Designing a minibinder against thiamine phosphate synthase

The target is thiamine phosphate synthase from Bacteroidales, an enzyme of vitamin B1 synthesis.

Target sequence, possibly one domain of the protein: MKLIVISTPHFFNGEADVIFSLMEEGLEIFHLRKPEGKEEELRQLLKQIPDRYHNRIVLHDAFNLAKEFQVKGIHLNSRNREIPDYFTGSVSRSCHTLEEVINSSNEKVLYNYVFLSPIFNSISKEGYVSGFPTSTLAKAKEKGILTSKVIALGGIDITNITQIKALGFGGAAVLGFLWGKYPTLSDKKQLTERFKLLRDSITK

The site spans helix residues such as F177, R194 and L197, strand residues such as H75 and S94, and loops carrying R33, S122, I158 and T159.

The binder has 73 residues, with three helices and two strands, and starts as: NIESMIEGLSEEELEGQLAALKTVIKEYASGGSYYDDEVGPYSYSKEALNRLIEYYKIFLKKYEEFKKKKKKQ

In silico complex, binder last:
């Protein structure tokens, strides 16, 4: 199954070195998402990553950088809704309901995959409620709504990632378990070990 | 599945993964929130924290077995 890492929403010093370390350990799909990032900041980050790894990067922002860098794909979102005319790589988007997953197959765009989130919420007594109880996911699998093109996102960690394939998903996308709250360059070794935990859990 | 993964790990790999798990447990215990894909804030549950602690104990037991073997040799 696929293992996807989504970037932190803010740049941090040494981020390219951390991304490189993850890619050296076998990260094949990295979603570069910087909602408030400037194009030049994204360009400088991409320049710091070796060219041979650019084909593992999926852009959420500044799609014109695909002219300069041989990226894997783009991820359509509310900030960037259209595929550039020149782009022929992988296209993905986010879904937040099973109805959106179903409808994504009827859109003009042929998505390589879609995210479904949030799958594994920590539910507070008075806070957020998971939209996807296990029984709901089991029914979605039986109906063929969950396919190899549907990637689970939200609350994924080492304790639940092994269940993703059995639930009917084609992969998992991780963010918070990997990065924590405030990643820094000094965390590189630790963050790399968190990735290796996830990688090793799905390869056995 | 976790048990089979641990059986294949070297002592050095176990040490690195124990350190990573310890920091993750500390973050989960702080009760903070994370975003998943721009629209999904979430909070860690006590149940998720307890599962991570159980994983840490399993890794620690295997690591201590390596340390015992080294001490005998």
């Amino acid at each position: 199954m696929k293992l996807i890492v989504i970037s932190t929403p803010h740049f941090f010093n040494g981020e390219a070195d951390v991304i490189f370390s993850l890619m050296e350990e076998g990260l094949e799909i990295f979603h570069l998402r910087k909602p408030e990032g400037k194009e030049e900041e994204l360009r400088q980050l991409l320049k710091q990553i070796p060219d041979r790894y650019h084909n593992r990067i999926v852009l959420h922002d500044a799609f014109n950088l695909a002219k300069e860098f041989q990226v894997k794909g783009i991820h359509l979102n509310s900030r960037n809704r259209e595929i550039p005319d020149y782009f022929t790589g992988s296209v993905s988007r986010s879904c937040h309901t099973l109805e959106e997953v179903i409808n994504s197959s009827n859109e003009k765009v042929l998505y390589n995959y879609v995210f479904l989130s949030p799958i594994f919420n920590s539910i507070s007594k008075e806070g957020y409620v998971s939209g996807f109880p296990t029984s709901t996911l089991a029914k979605a699998k039986e109906k063929g709504i969950l396919t190899s093109k549907v990637i689970a996102l939200g609350g994924i960690d080492i304790t639940n990632i092994t269940q993703i394939k059995a639930l009917g998903f084609g992969g998992a996308a991780v963010l918070g378990f990997l990065w924590g709250k405030y990643p820094t360059l000094s965390d590189k070794k630790q963050l790399t070990e968190r990735f290796k935990l996830l990688r090793d859990s799905i390869t056995k | 599945n976790i048990e089979s993964m641990i059986e294949g790990l070297s002592e050095e790999e176990l040490e690195g993964q124990l350190a990573a798990l310890k920091t993750v447990i500390k973050e989960y215990a702080s009760g903070g929130s994370y975003y998943d894909d721009e629209v999904g804030p979430y909070s860690y549950s006590k149940e998720a924290l307890n599962r991570l602690i159980e994983y840490y104990k399993i890794f620690l037991k295997k690591y201590e077995e390596f340390k015992k073997k080294k001490k005998k040799q």

Nothing here is measured in a lab: structures and effects alike are computed predictions. Each variant is compared with the working design, the best one so far, and every swap is in the binder.

Q: What do V24L in helix 2 and E38L in the loop between the strands do?

A: Computed binding goes down sharply, with no reliable placement of the binder. Originally, V24 rests against target F177 and R194, and E38 forms salt bridges with target R33 and R79. Leucine adds bulk at one position and removes charge at the other, and either could be responsible.

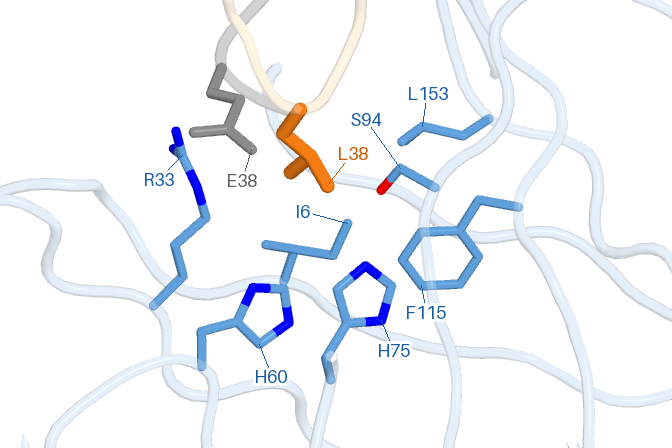
E38L near target R33, H75 and L153, with the old side chain gray, the new one orange and target residues blue. The close-ups each come from a single predicted structure, whose polar contacts are dashed; the text follows the consensus of the predictions, so the two can differ.

Q: How does E38D, a shorter acid in that loop, fare?

A: It is computed to be unfavorable. Aspartate keeps both salt bridges, to target R33 and R79, and adds a backbone hydrogen bond to target S94. The contacts do not explain the decline.

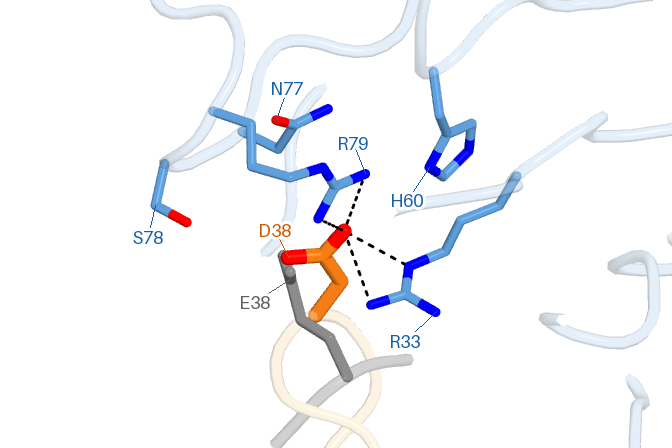
E38D with target R33, H60 and R79.

Q: What follows from Y44S and S45T, in the loop after strand 2?

A: The pair is computed to be strongly unfavorable, leaving the binder's position uncertain. Y44 only grazes target S122, while S45 packs against it and makes a backbone hydrogen bond. Losing a ring or adding a branch might distort this loop.

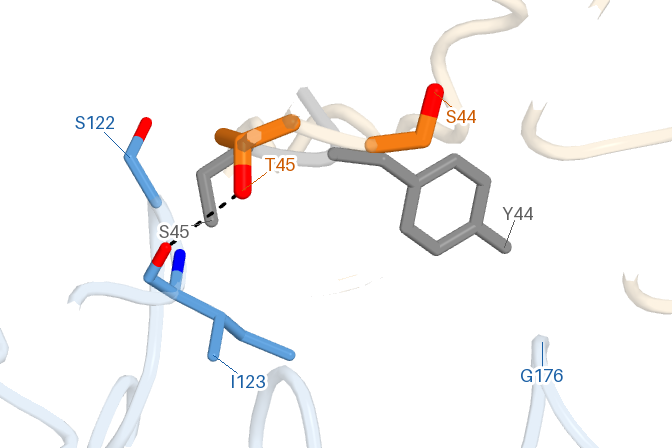
Y44S and S45T with target S122, I123 and G176.

Q: What happens with T23K in helix 2?

A: Computed binding goes down. Threonine hydrogen-bonds to target Q190 and R194, and lysine trades those bonds for a salt bridge with target D187. Binder M5 and Q17 also lose target D200, and binder A20 loses target E193, suggesting that the long side chain shifts how the helices sit.

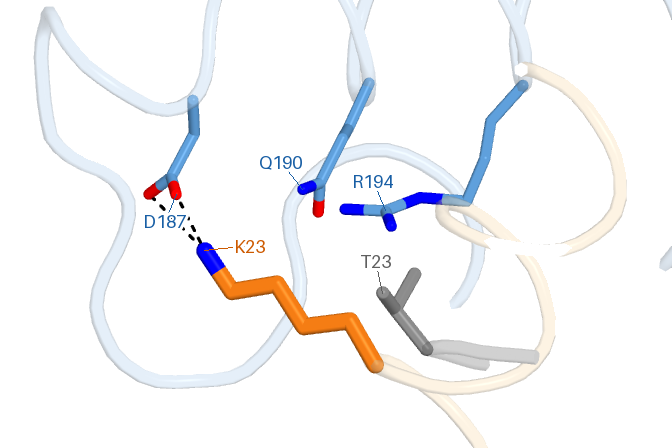
T23K with target D187, Q190 and R194.

Q: What about D36S in strand 1, together with E38A in the next loop?

A: Computed binding goes down steeply, and no dependable complex emerges. D36 merely brushes target L175, whereas E38 pairs with target R33 and R79. Removing two acids near these arginines probably costs electrostatic attraction, though neither swap is tested alone.

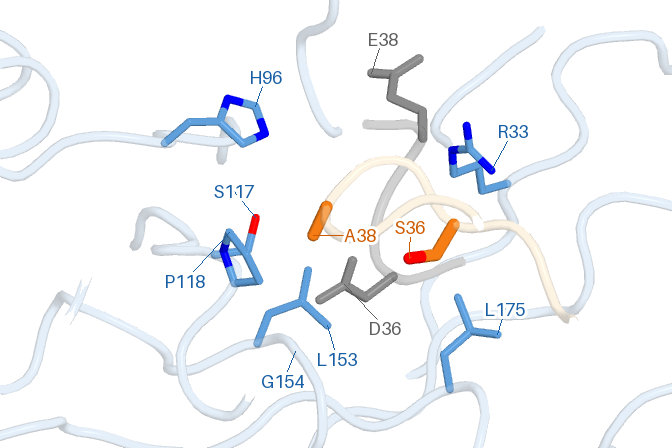
D36S and E38A, laid onto the earlier design's pose, with target R33, L153 and L175.

Q: How does L21V in helix 2 compare?

A: It is computed to be strongly unfavorable, with no clear docking position. L21 lies against target L197. Valine is also hydrophobic, but it is shorter and less suited to a helix, so it may fail to reach that partner or to support the fold.

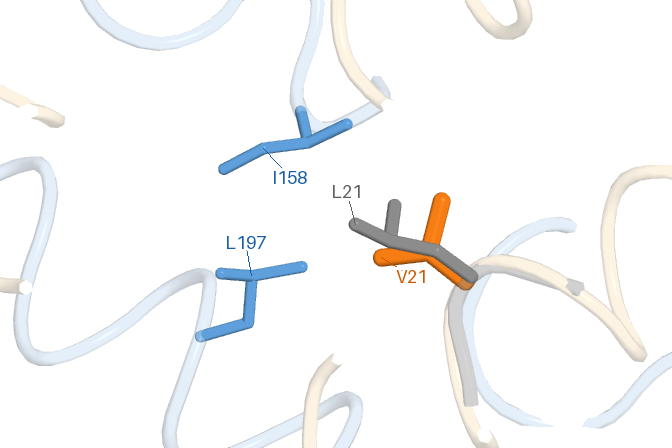
L21V with target I158 and L197.

Q: What do S45Y in the loop before helix 3 and A48F within that helix do?

A: Computed binding goes down a long way, and the binder cannot be placed with confidence. S45 sits against target S122, while A48 has no stable partner on the target. There may be too little room for one or both rings.

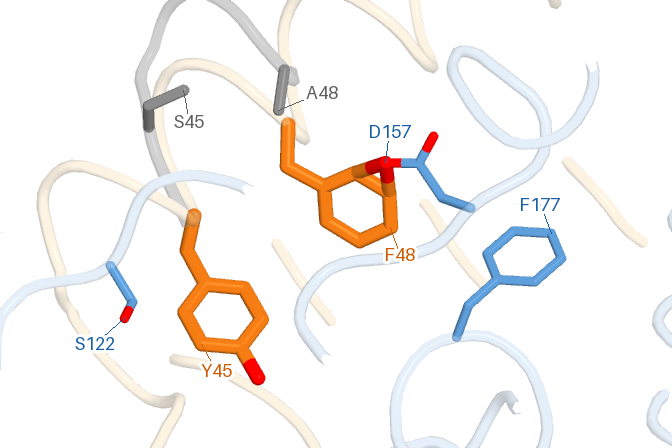
S45Y and A48F with target S122, D157 and F177.

Q: What is the effect of Q17S in helix 2?

A: Computed binding goes up, and this variant becomes the working design. Serine keeps the contact with target L197 but gives up glutamine's hydrogen bond to target D200. Elsewhere, binder E38 gains a hydrogen bond to target H75. A smaller residue may let the binder settle more comfortably.

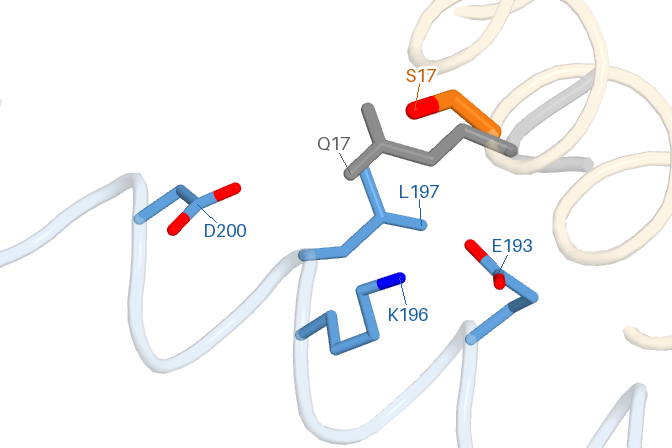
Q17S with target E193, L197 and D200.

Q: How do E38Y in the loop between the strands and P41I in strand 2 fare?

A: Computed binding is about level, and neither swap is kept. Tyrosine preserves the hydrogen bonds that E38 now makes to target H75 and S94, and extends its packing from target R33 to I6, H60 and L153. Isoleucine loses proline's contact with target P118, and binder D36 loses a salt bridge to target R33. Gains and losses may cancel.

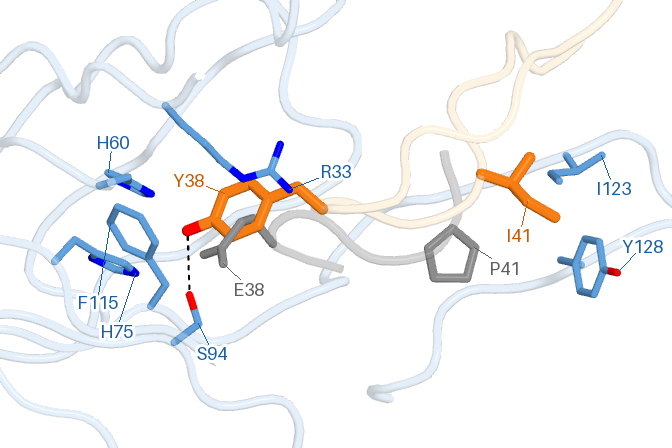
E38Y and P41I with target R33, H75, S94 and Y128.

Q: What comes of V39Y in strand 2 with Y55F in helix 3?

A: The pair is computed to be roughly neutral and is set aside. Y39 retains valine's contact with target L153, reaches target I6 and R33, and hydrogen-bonds to target H60. However, binder positions 38 and 39 both lose backbone hydrogen bonds to target S117. F55 covers target I158 and T159 as tyrosine does.

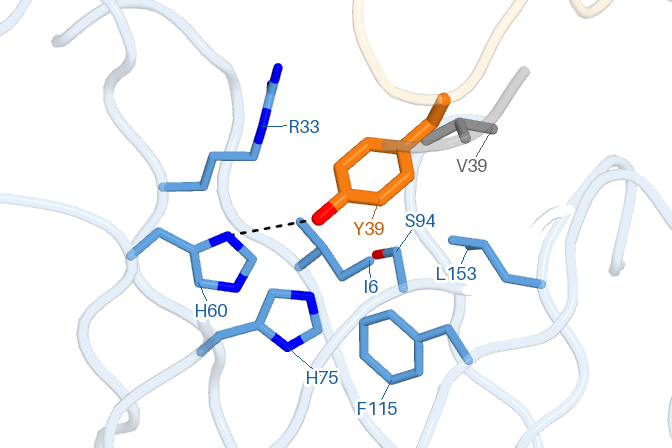
V39Y with target I6, R33, H60 and L153.

Q: What happens with S17Q in helix 2 and D36E in strand 1?

A: Computed binding goes down. Position 17 still touches target L197, but the longer acid at 36 loses the salt bridge to target R33. Binder E38 also loses packing against target R33 and hydrogen bonds to target H75 and S94. Acid length may matter, although undoing Q17S could itself explain the drop.

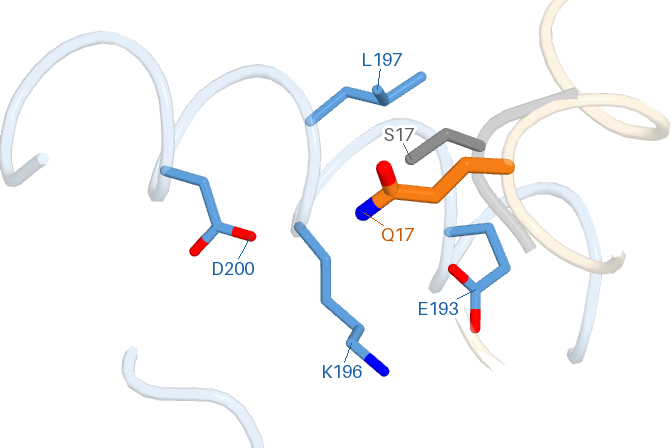
S17Q with target E193, L197 and D200.

Q: What about L21W in helix 2 with Y55W in helix 3?

A: They are computed to be strongly unfavorable, with no trustworthy bound arrangement. In the working design, L21 meets target L197, and Y55 meets target I158 and T159. Tryptophan at either position may overfill this largely hydrophobic patch.

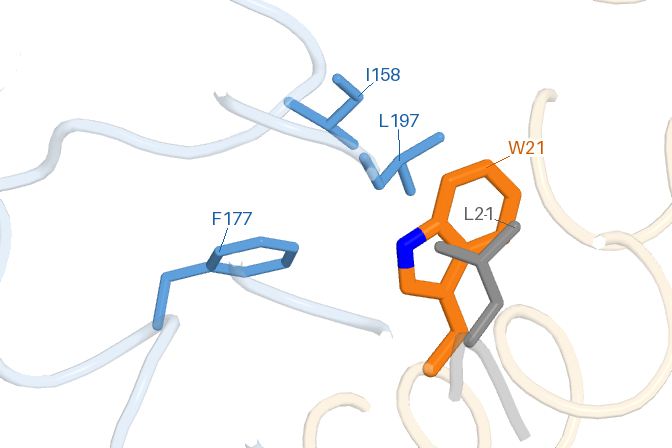
L21W with target I158, F177 and L197.

Q: What do E13Q in helix 2 and L52I in helix 3 do?

A: The pair is computed to be favorable, and both join the working design. Position 13 stays peripheral, skimming target E193 instead of K204, and isoleucine rests on target T159 as leucine does. These similar contacts do not explain the gain or show which swap supplies it.

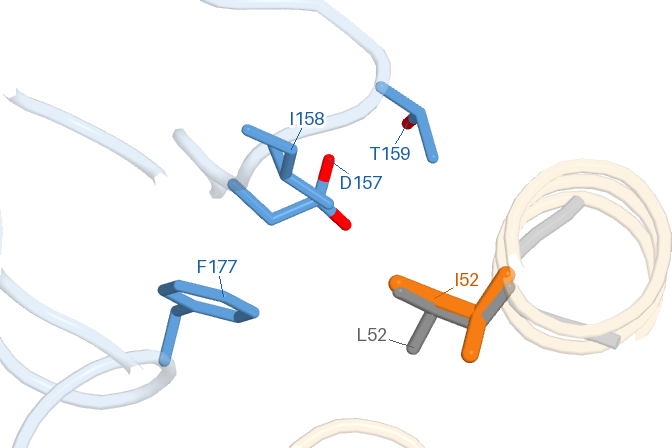
L52I with target D157, I158 and T159.

Q: How do S17Q and V24A, both in helix 2, compare?

A: Computed binding goes down sharply, and the binder's placement becomes unreliable. S17 lightly touches target E193 and L197, while V24 fits against target F177 and R194. Alanine may leave a gap there, but its effect is mixed with that of restoring glutamine.

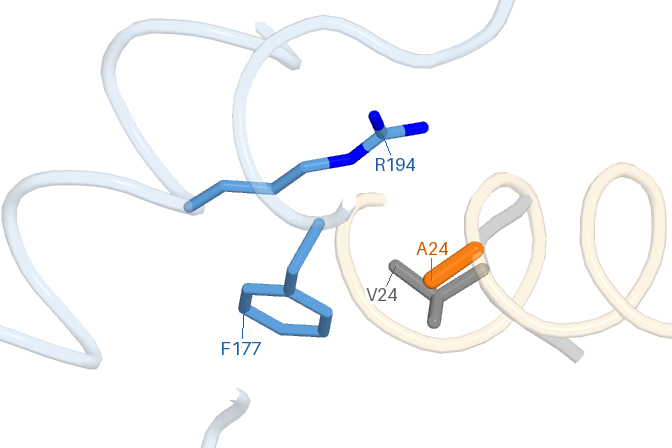
V24A with target F177 and R194.

Q: What follows from M5G in helix 1 and A48L in helix 3?

A: This variant is computed to be strongly unfavorable. Glycine loses methionine's packing against target D200 and S201 and may loosen the helix. L48 finds a new partner in target I123, while binder I52 loses target T159. The added contacts apparently do not compensate, and either swap could be at fault.

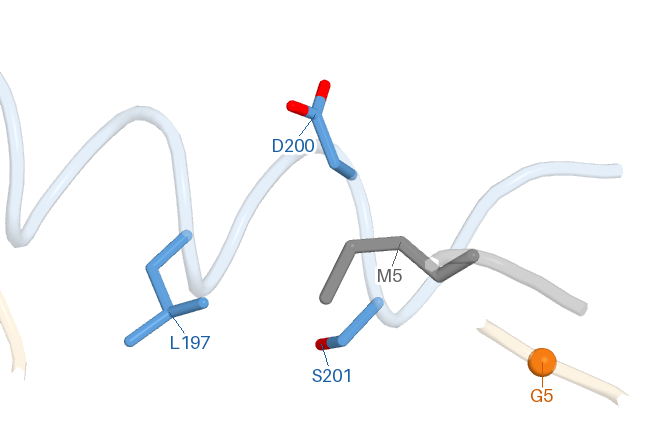
M5G with target L197, D200 and S201.

Q: What does Y55F in helix 3 do by itself?

A: Computed binding is essentially unchanged, so tyrosine stays. Both rings lie against target I158 and T159, which suggests that the hydroxyl contributes little.

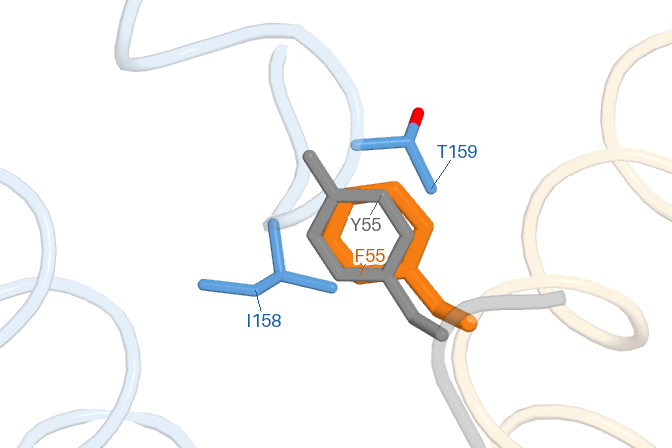
Y55F with target I158 and T159.

Q: What comes of V24L in helix 2 with F59Y in helix 3?

A: Computed binding goes down greatly. L24 still meets target F177 and R194, and Y59 still meets target L197. Some contacts appear elsewhere, but binder M5 loses target D200, and binder Y28 and E38 lose hydrogen bonds to target D157 and S94, respectively. Extra bulk may displace the binder. Both variants containing V24L fare badly, though neither isolates it.

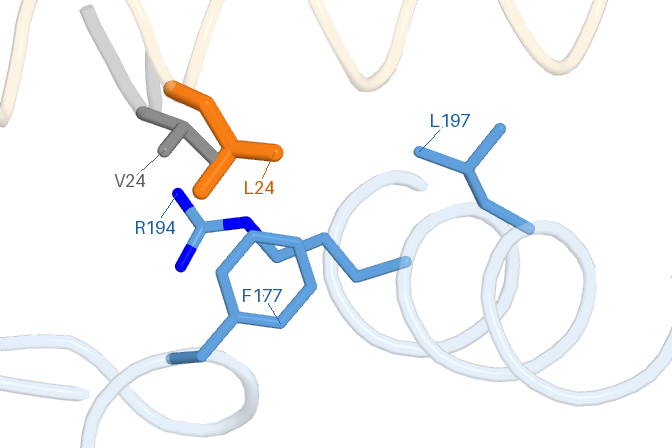
V24L with target F177, R194 and L197.

Q: How do L9F in the loop after helix 1 and Y42M in strand 2 fare?

A: Computed binding goes up, and both swaps are kept. Position 9 remains marginal, with phenylalanine grazing target L197 as well as D200. Y42 only brushes the target loops, whereas methionine packs against target N121 and G154, and binder S43 gains a backbone-to-backbone hydrogen bond with N121. A flexible side chain may help the strand fit, although F9 could also contribute.

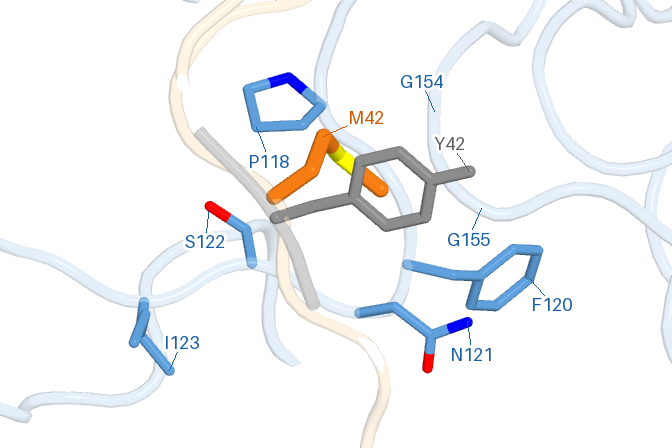
Y42M with target N121, S122 and G154.

That variant is the best overall. It carries L9F, E13Q, Q17S, Y42M and L52I, has a confidently predicted interface, and is computed to be far more favorable than the start.

Final sequence: NIESMIEGFSEEQLEGSLAALKTVIKEYASGGSYYDDEVGPMSYSKEALNRIIEYYKIFLKKYEEFKKKKKKQ

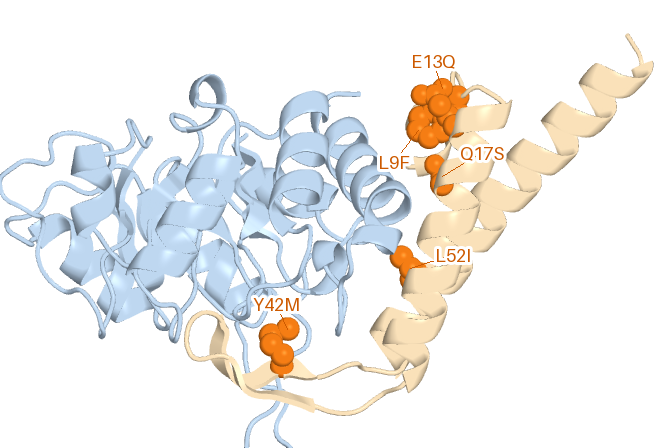
The final complex, with the target pale blue, the binder pale orange and side chains that differ from the start as orange spheres.

Against this target, the predictions favor closely sized hydrophobic side chains on the binder's helices: L21 and F59 against target L197, V24 against target F177 and R194, I52 and either tyrosine or phenylalanine at 55 against target I158 and T159, and M5 against target D200 and S201. Beside them, they favor a small serine at binder position 17 and a threonine at 23 that hydrogen-bonds to target Q190 and R194.

Around the strands, the favored design presents D36, D37 and E38 to target R33, with E38 also hydrogen-bonding to target H75 and S94. Tyrosine at 38 keeps those hydrogen bonds and is tolerated alongside P41I. Binder V39 and S43 make backbone hydrogen bonds to target S117 and N121, with binder M42 packed nearby.

The predictions argue against shortening binder L21 to valine or E38 to aspartate, and against lysine at 23. Less certainly, because the swaps come in pairs, they also disfavor resizing V24, stripping the acids from 36 and 38, glycine at 5, serine at 44, tyrosine at 59, tryptophan at 21 and 55, and extra bulk at 45 and 48.